# Substitutions in a minibinder against a YnfC family lipoprotein

The binder covered a broad surface on a YnfC family lipoprotein from Enterobacterales. Most of that surface was formed by strands, with patches of aromatic and aliphatic side chains bordered by polar, often acidic, residues. The binder, a 76-residue minibinder, lay across it mainly through its second, third and fourth helices and its C-terminal tail. All structures and binding changes described here came from computation, and none was observed experimentally.

Target sequence: MVLCFTTALMAGVAWGDDAVEPFQPAMVSLSNELEFDPLRGQVKSFEQVLYDNENSRLMVAKGRFDPGGCLQAYEREDRVNNHVMTLVRESDSNTLVSTRDKRNTIVLNDDCQIVATTNSSQARKLYIYEKGLLVKVKDARDAWVYKEYFYTPEGMPKSTVFYGEEHDVLLITEPKQKLSDPWDFVTEGLDNGVPFYQALKKCQYDKEGNPSVCDFAVDSLVQGGSQQKERQQIRYTTTYY

Starting binder sequence: RRRRRRRYKELLEVVKNLDPPQLERLMLKFDAMSSVGMPTGSAVSILSSLFNLTPKQVREVIQFLYDNRFIEISEE

Predicted starting complex, target first:
């Protein structure tokens, strides 16, 4: 094992730079599709709660993993729009199934990455990987691509394109200015190249290097370039194996 | 890409002042904002303003998006 230079390459660093380890591919796959913040390490469970500036809960995401890092259960509540999503992995398969509608399924591969989803209307999406990273989500029946993901050479999220028939929305997650930590970034949404919002995320971290609390500053462009600013906070509770 | 005709056509009736390309544009913007933890309340306000819709109309679009994701979200 001392001679395993591929381990050093996959883990990123022999000694040099600060130990910002990349996310495991399964975590990136799940967090992108299920819309929770990805986490490092041997995560057992998480809760991520979004609060408004008056300390009211807006959204709650909860997840539980088995010791192998595969998602076992997930729940997301959008309290603003009164929605709850609940998924449980079937006991004898790598399939997550909605407890509210069994037609909603997520199929995982042996590495616990999403390979296909099916919704209640039987629409099916396929998930395409390059070098272990999710790069494309496409329709199962035709050539349509719903979105593409782009990464830095280090494997960190860089941008996402959401495809429409007549226009595309680009989400840029690379920092516009240098930030002190890898989770402290600026995101910008562009509609055919025209900005419509920007968000700054600044975080504090736990001992495992995962966020413990993050502050959001959201700027939106409304008519004539005027902006509406909102401040919100995500609070994280993460347990580990 | 064409969404399922029945539900999509019903949504177009709810947001009659948007043609299909504008409705798709709204949906893509919501997906982008949601993917980075944009608070849903902020998204409703922003999209209402950008598309000249009531908050109720925007929430109907969000419900459609939730219904057509791979994951079922609760019903009232």

Each mutant was built on the best design so far, called the incumbent, and compared with it. The starting binder was the first incumbent.

## E24Y+R59L

Once E24Y+R59L was introduced, the predicted interaction with the target weakened sharply. The binder's E24, on helix 2, had rested against the target's G164 and E165 and hydrogen bonded to the backbone of E165. Its R59, on helix 4, had only grazed the target's V80 and N81.

The mutant could not be placed reliably on the target, so its contacts were unknown. A bulky tyrosine may have been unable to reproduce the glutamate's hold on that loop, but the two substitutions were not tested apart.

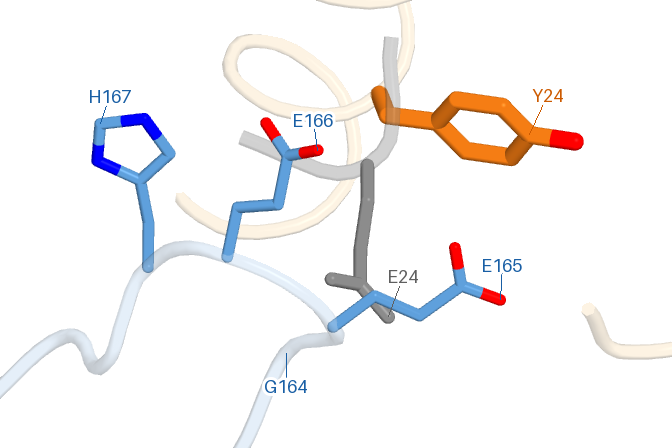
E24Y beside target residues G164, E165, E166 and H167, with the old side chain in gray, the new one in orange and the target's residues in blue. These views use one predicted model apiece and draw its polar contacts as dashes; only those that persist from model to model count as bonds in the text.

## K29W+A32V+S45A+R69L

The K29W+A32V+S45A+R69L mutant looked like a large step backward in the prediction. In the incumbent, the binder's K29 lay against the target's F196 and formed a salt bridge with D191, while the binder's R69 paired with the target's E35. Binder A32 sat against target F162, and binder S45 hardly reached the target.

No dependable pose emerged. Neither tryptophan nor leucine can form a salt bridge, and a branched valine needs more room than alanine, so lost charge pairing and crowding were both plausible causes.

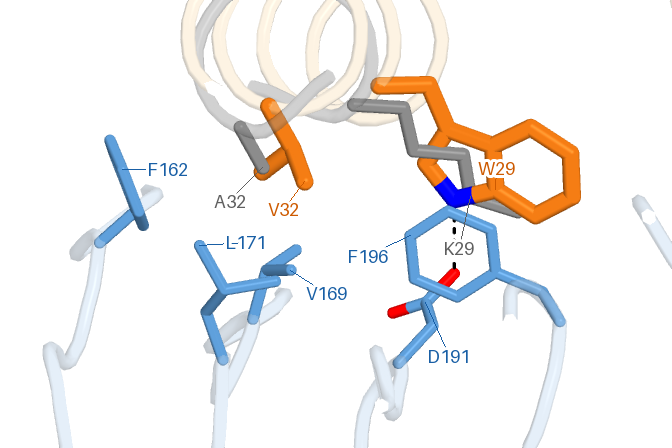
K29W and A32V with target residues F162, V169, L171, D191 and F196.

## V36D+F70Y+E75V

With V36D+F70Y+E75V, the modelled association seemed to improve, and this mutant became the incumbent. At the end of binder helix 2, D36 kept the valine's contacts with the target's L171 and T187 and added hydrogen bonds to T187 and Y197. Both of those target residues carry hydroxyls, which probably let a carboxylate settle in otherwise nonpolar surroundings.

In the binder's tail, F70 had lain against the target's E33, L34, I106 and T117. Y70 instead contacted E33 and K125, hydrogen bonding to the backbone of E33 and, through its own backbone, to K125. Position 75 made no lasting contact as either residue. Binder S45 also gained a hydrogen bond to target E230, and the gain could not be assigned to any one substitution.

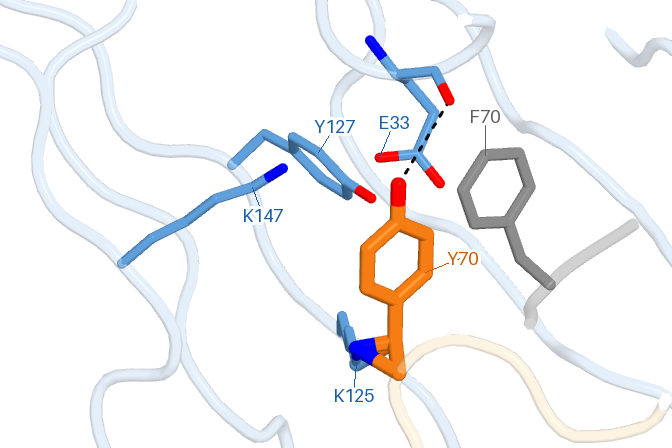
F70Y with target residues E33, K125, Y127 and K147.

## R3S+D31R+T40E

For R3S+D31R+T40E, the prediction was much looser binding than the incumbent's. Binder D31 had leaned on target F162, whereas R31 came close to the positively charged target residue K125. At the start of helix 3, T40 had only brushed the target. E40 hydrogen bonded to the target's N81 but brought its negative charge near D78. Position 3 contributed little before or after.

The binder shifted, and its S42 and S45 lost their hydrogen bonds to target E230. Repulsion between like charges was a likely contributor.

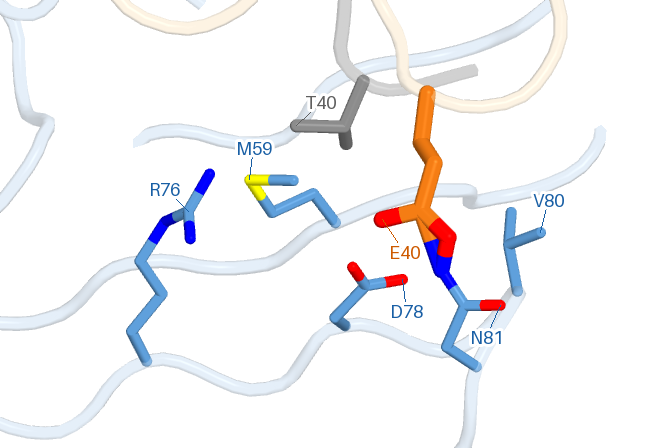
T40E with target residues M59, R76, D78, V80 and N81.

## R25F+A32Q+R59Y+E72K

The R25F+A32Q+R59Y+E72K mutant had a predicted affinity far below the incumbent's. Binder R25 had contacted the target's H167 and formed a salt bridge with D191, which phenylalanine cannot do. Binder A32 had fitted against target F162, and binder R59 against target N81. Binder E72 had touched the target's Y146 while sitting near the acidic D139 and D142.

On charge alone, lysine at 72 might have helped, but the mutant had no trustworthy pose in which to check. As in the earlier A32V mutant, a larger residue at 32 coincided with the loss of a bridge to D191, so the two effects could not be separated.

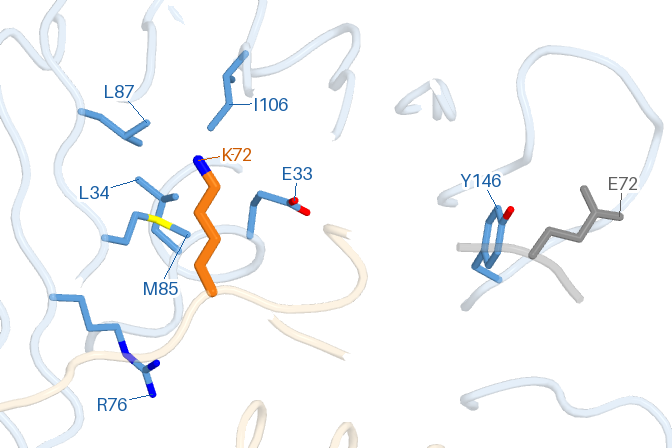
E72K superposed on the earlier pose, with target residues E33, L34, R76, M85, L87, I106 and Y146.

## P21Y+R25K+I62T

Following P21Y+R25K+I62T, the complex showed impaired binding in the model. The binder's Y21 rested on target E166 as the proline had, and its T62 replaced isoleucine's packing against target N81 with a hydrogen bond.

Binder K25 still touched the target's H167 but no longer bridged to D191. Lysine keeps arginine's charge with less reach and fewer hydrogen-bonding options, which may have mattered here, although the other substitutions could have shared the cost.

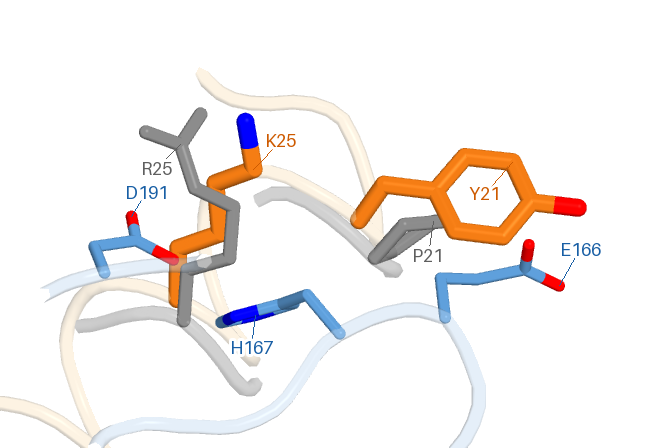
R25K and P21Y with target residues E166, H167 and D191.

## M33F+R69E

Once M33F+R69E was in place, the computed interaction weakened. Binder F33 lay against the same target aromatics as the methionine, F196 and Y197. The clearer change was in the tail, where binder R69 had paired with target E35 despite the nearby positive charge of target R76. E69 merely skimmed the target's N119.

Binder S34 also lost its hydrogen bond to E35, leaving that acid without either former partner. This probably outweighed a new salt bridge between binder R4 and target E165.

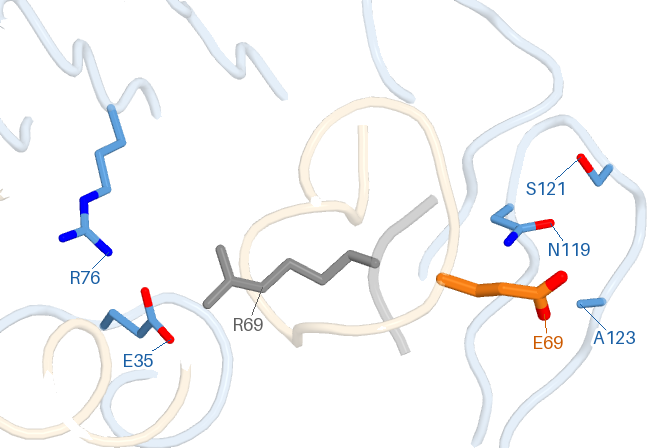
R69E with target residues E35, R76, N119, S121 and A123.

## S35R+Y66L+R69N+Y70H

The S35R+Y66L+R69N+Y70H mutant looked like a step backward for predicted binding. Binder S35 had scarcely touched the target, whereas R35 hydrogen bonded to the target's N32 and T160 and lay along Y149, F162 and L171.

The other substitutions gave up polar contacts. Binder L66, on helix 4, stayed against target H83 but lacked the hydroxyl needed for tyrosine's hydrogen bond to target D78. Binder N69 lost the salt bridge to target E35, and binder H70 lost the hydrogen bonds to target E33 and K125. These losses may have masked any benefit at position 35.

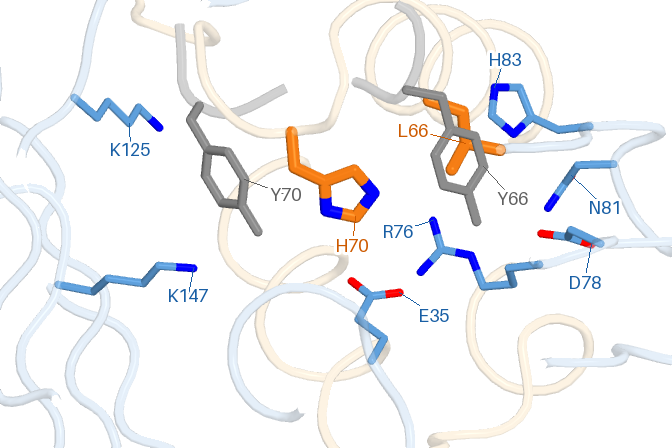
Y66L and Y70H with target residues E35, R76, D78, N81, H83, K125 and K147.

## P39S+S49K

With P39S+S49K, binding seemed to improve in the prediction, and both substitutions were carried forward. In the loop before binder helix 3, P39 had simply rested on target Q232. S39 hydrogen bonded to it and also contacted target L58.

Further along, binder S49 had only just reached target V222. K49 lay along the target's V222 and Q228 and hydrogen bonded to Q228, a good use of a hydrocarbon stem with a polar tip. Binder D36 also settled against target Y197, while binder S45 lost its bond to target E230. Either substitution, or both, could have supplied the gain.

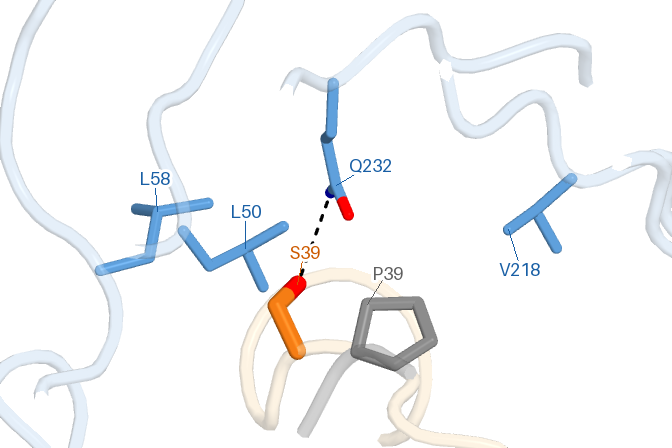
P39S with target residues L50, L58, V218 and Q232.

## S34W+I46Q

For S34W+I46Q, the model indicated far looser binding. Binder S34 had hydrogen bonded to target E35, and binder I46, on helix 3, had sat against target S220.

The mutant's placement was too uncertain to yield contacts. Tryptophan may have been too large for the serine's site, or glutamine may have been a poor replacement for a nonpolar packing residue.

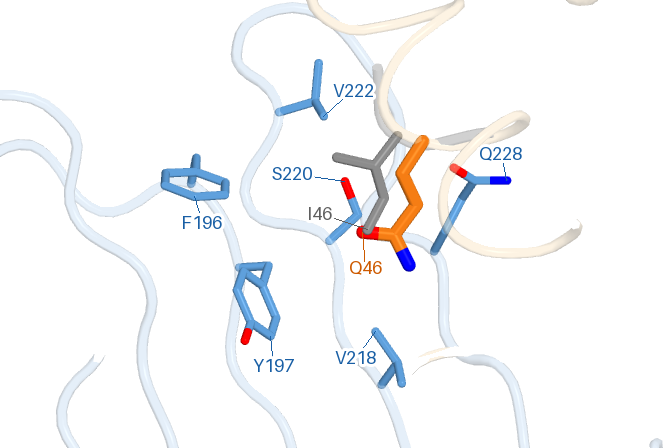
I46Q superposed on the earlier pose, with target residues F196, Y197, V218, S220, V222 and Q228.

## D31F+M33Y+Y70F+I71G

The D31F+M33Y+Y70F+I71G mutant roughly matched the incumbent in predicted affinity and was not kept. Binder F31 stayed on target F162 and removed a negative charge near target E35. Binder Y33 kept the contacts with target F196 and Y197 and added a hydrogen bond to S220.

In this incumbent, binder Y70 lay on the target's M85, I106 and T117, and F70 occupied much the same patch, suggesting that the ring mattered more than the hydroxyl there. Binder G71 gave up isoleucine's packing on target N119, and binder M38 lost contact with target Y197. Small gains and losses may have cancelled.

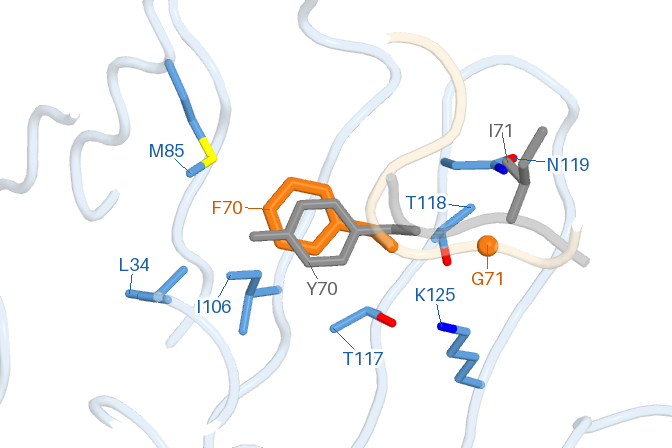
Y70F and I71G with target residues L34, M85, I106, T117, T118, N119 and K125.

## R3H+D31W

Following R3H+D31W, computed binding was essentially unchanged, and the incumbent stayed. Binder position 3 remained at the fringe of the interface. Binder W31 kept the contact with target F162, added one with K147 and removed the charge near E35. Those apparent advantages brought no net gain, for reasons the contacts did not reveal.

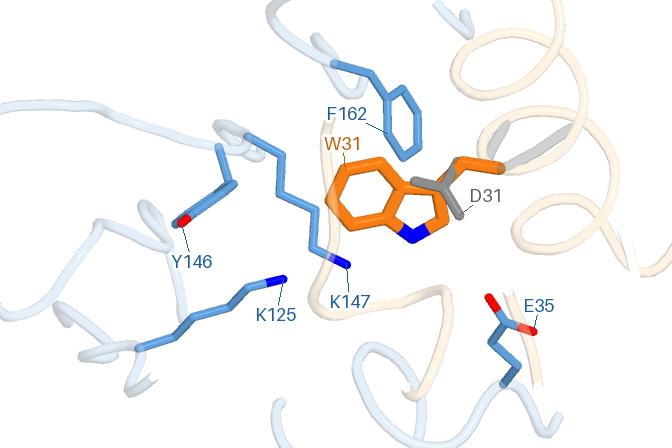
D31W with target residues E35, K125, Y146, K147 and F162.

## R1Y+D36A+T40Y+Y70N

Once R1Y+D36A+T40Y+Y70N was introduced, the modelled interaction weakened greatly. Binder R1 had contacted the target's W144 and Y163 and bridged to D168, but Y1 found no stable partner. Binder A36 still touched target L171 and T187 but could not make the aspartate's hydrogen bonds to T187 and Y197.

Binder Y40 traded threonine's hydrogen bond to target D78 for one to N81. Binder N70 hydrogen bonded to target T117 but left the hydrophobic M85 and I106. The pose moved as well, and with so many anchors disturbed, no single cause stood out.

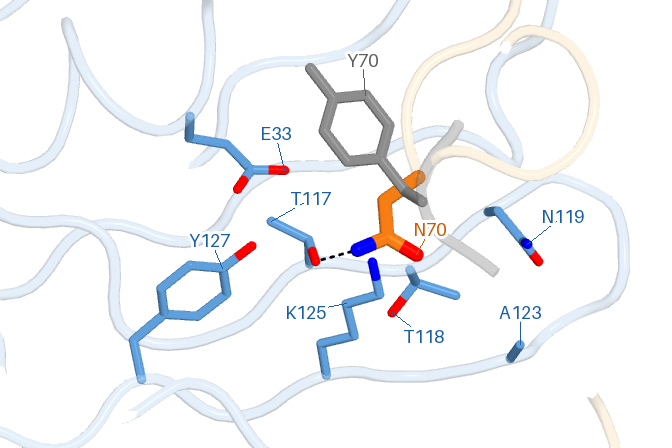
Y70N with target residues E33, T117, T118, N119, A123, K125 and Y127.

## S35K+S42A+S45R+E72M

The S35K+S42A+S45R+E72M mutant looked like an improvement in the prediction and became the incumbent. Binder K35 reached where serine had not, lying along the target's Y149, T160, F162 and L171 and hydrogen bonding to N32. This resembled the fit of R35 earlier, but here the binder's Y66, R69 and Y70 were retained.

On helix 3, binder A42 gave up serine's hydrogen bonds to target E230 and Q232, while binder R45 exchanged a hydrogen bond to Q228 for a salt bridge with E230. The backbones of binder G37 and S39 picked up bonds to Q232. Binder M72 stayed on target Y146, losing a hydrogen bond but removing a negative charge near D139. The improvement belonged to the set as a whole.

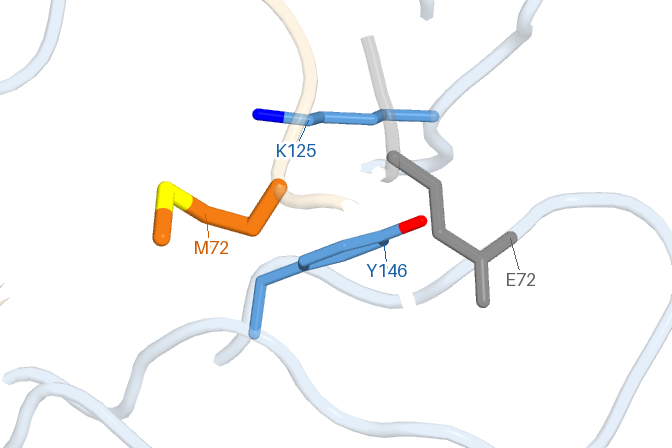
E72M with target residues K125 and Y146.

## D31Y+I71T+M72D

With D31Y+I71T+M72D, the predicted association seemed to hold about level, and the incumbent was retained. Binder Y31 lay on target F162 as the aspartate had. Binder T71 lost the packing on target N119, and binder D72 kept only a faint contact with target Y146.

This suggested that these tail contacts were minor, and that removing the acid at 72 had not been the main source of the preceding gain.

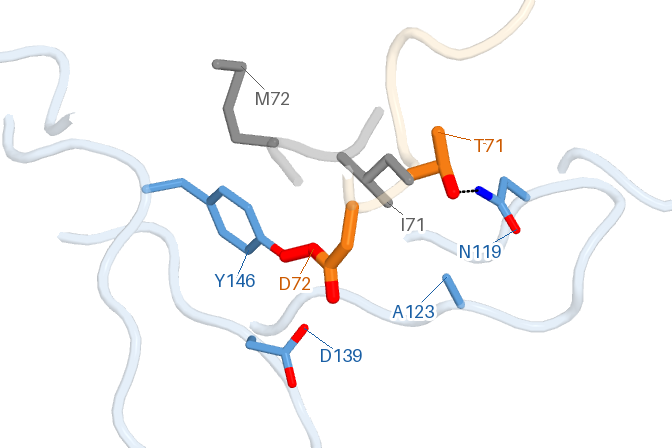
M72D and I71T with target residues N119, A123, D139 and Y146.

## The resulting design

The best design overall carried S35K+V36D+P39S+S42A+S45R+S49K+F70Y+E72M+E75V. It was predicted to bind far better than the starting binder, and its interface was modelled with confidence.

Final binder sequence: RRRRRRRYKELLEVVKNLDPPQLERLMLKFDAMSKDGMSTGAAVRILSKLFNLTPKQVREVIQFLYDNRYIMISVE

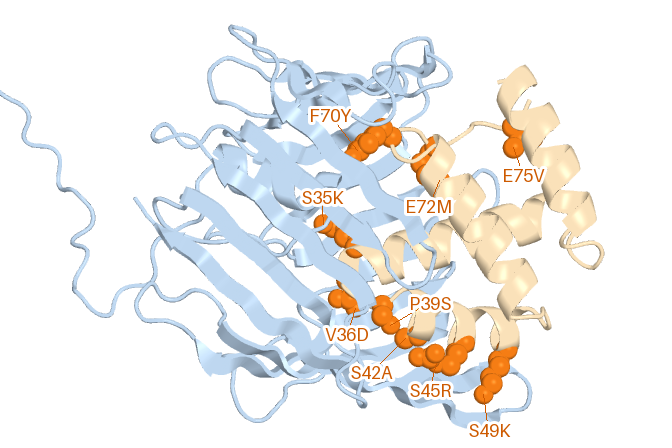
The whole final complex, with the target in pale blue, the binder in pale orange and the side chains that differ from the start as orange spheres.

## What the predictions favored on this target

Every mutant combined substitutions, so these preferences were inferences. Binder helix 2 carried much of the interface, with L28, A32 and M33 covering the target's F162, F196 and Y197, and E24 holding the target loop at E165. The predictions favored keeping positive binder residues opposite target acids: R25 and K29 at D191, R69 at E35 and R45 at E230. Every mutant that replaced R25, K29 or R69 was predicted to bind less well, even the one with lysine at 25.

They also favored long side chains with polar tips at binder positions 35 and 49, an aspartate at 36 for the target's T187 and Y197, and a serine at 39 for Q232. Keeping binder T40 and Y66 preserved hydrogen bonds to target D78, and tyrosine or phenylalanine at 70 suited the patch around the target's M85 and I106. Positions 71 and 72 appeared forgiving, and position 31 accepted aromatics without clear gain.

The changes to avoid, on this evidence, were larger residues at binder positions 32 and 34, a polar residue in place of I46, and like charges brought together, as with arginine at 31 near the target's K125 or glutamate at 40 near its D78.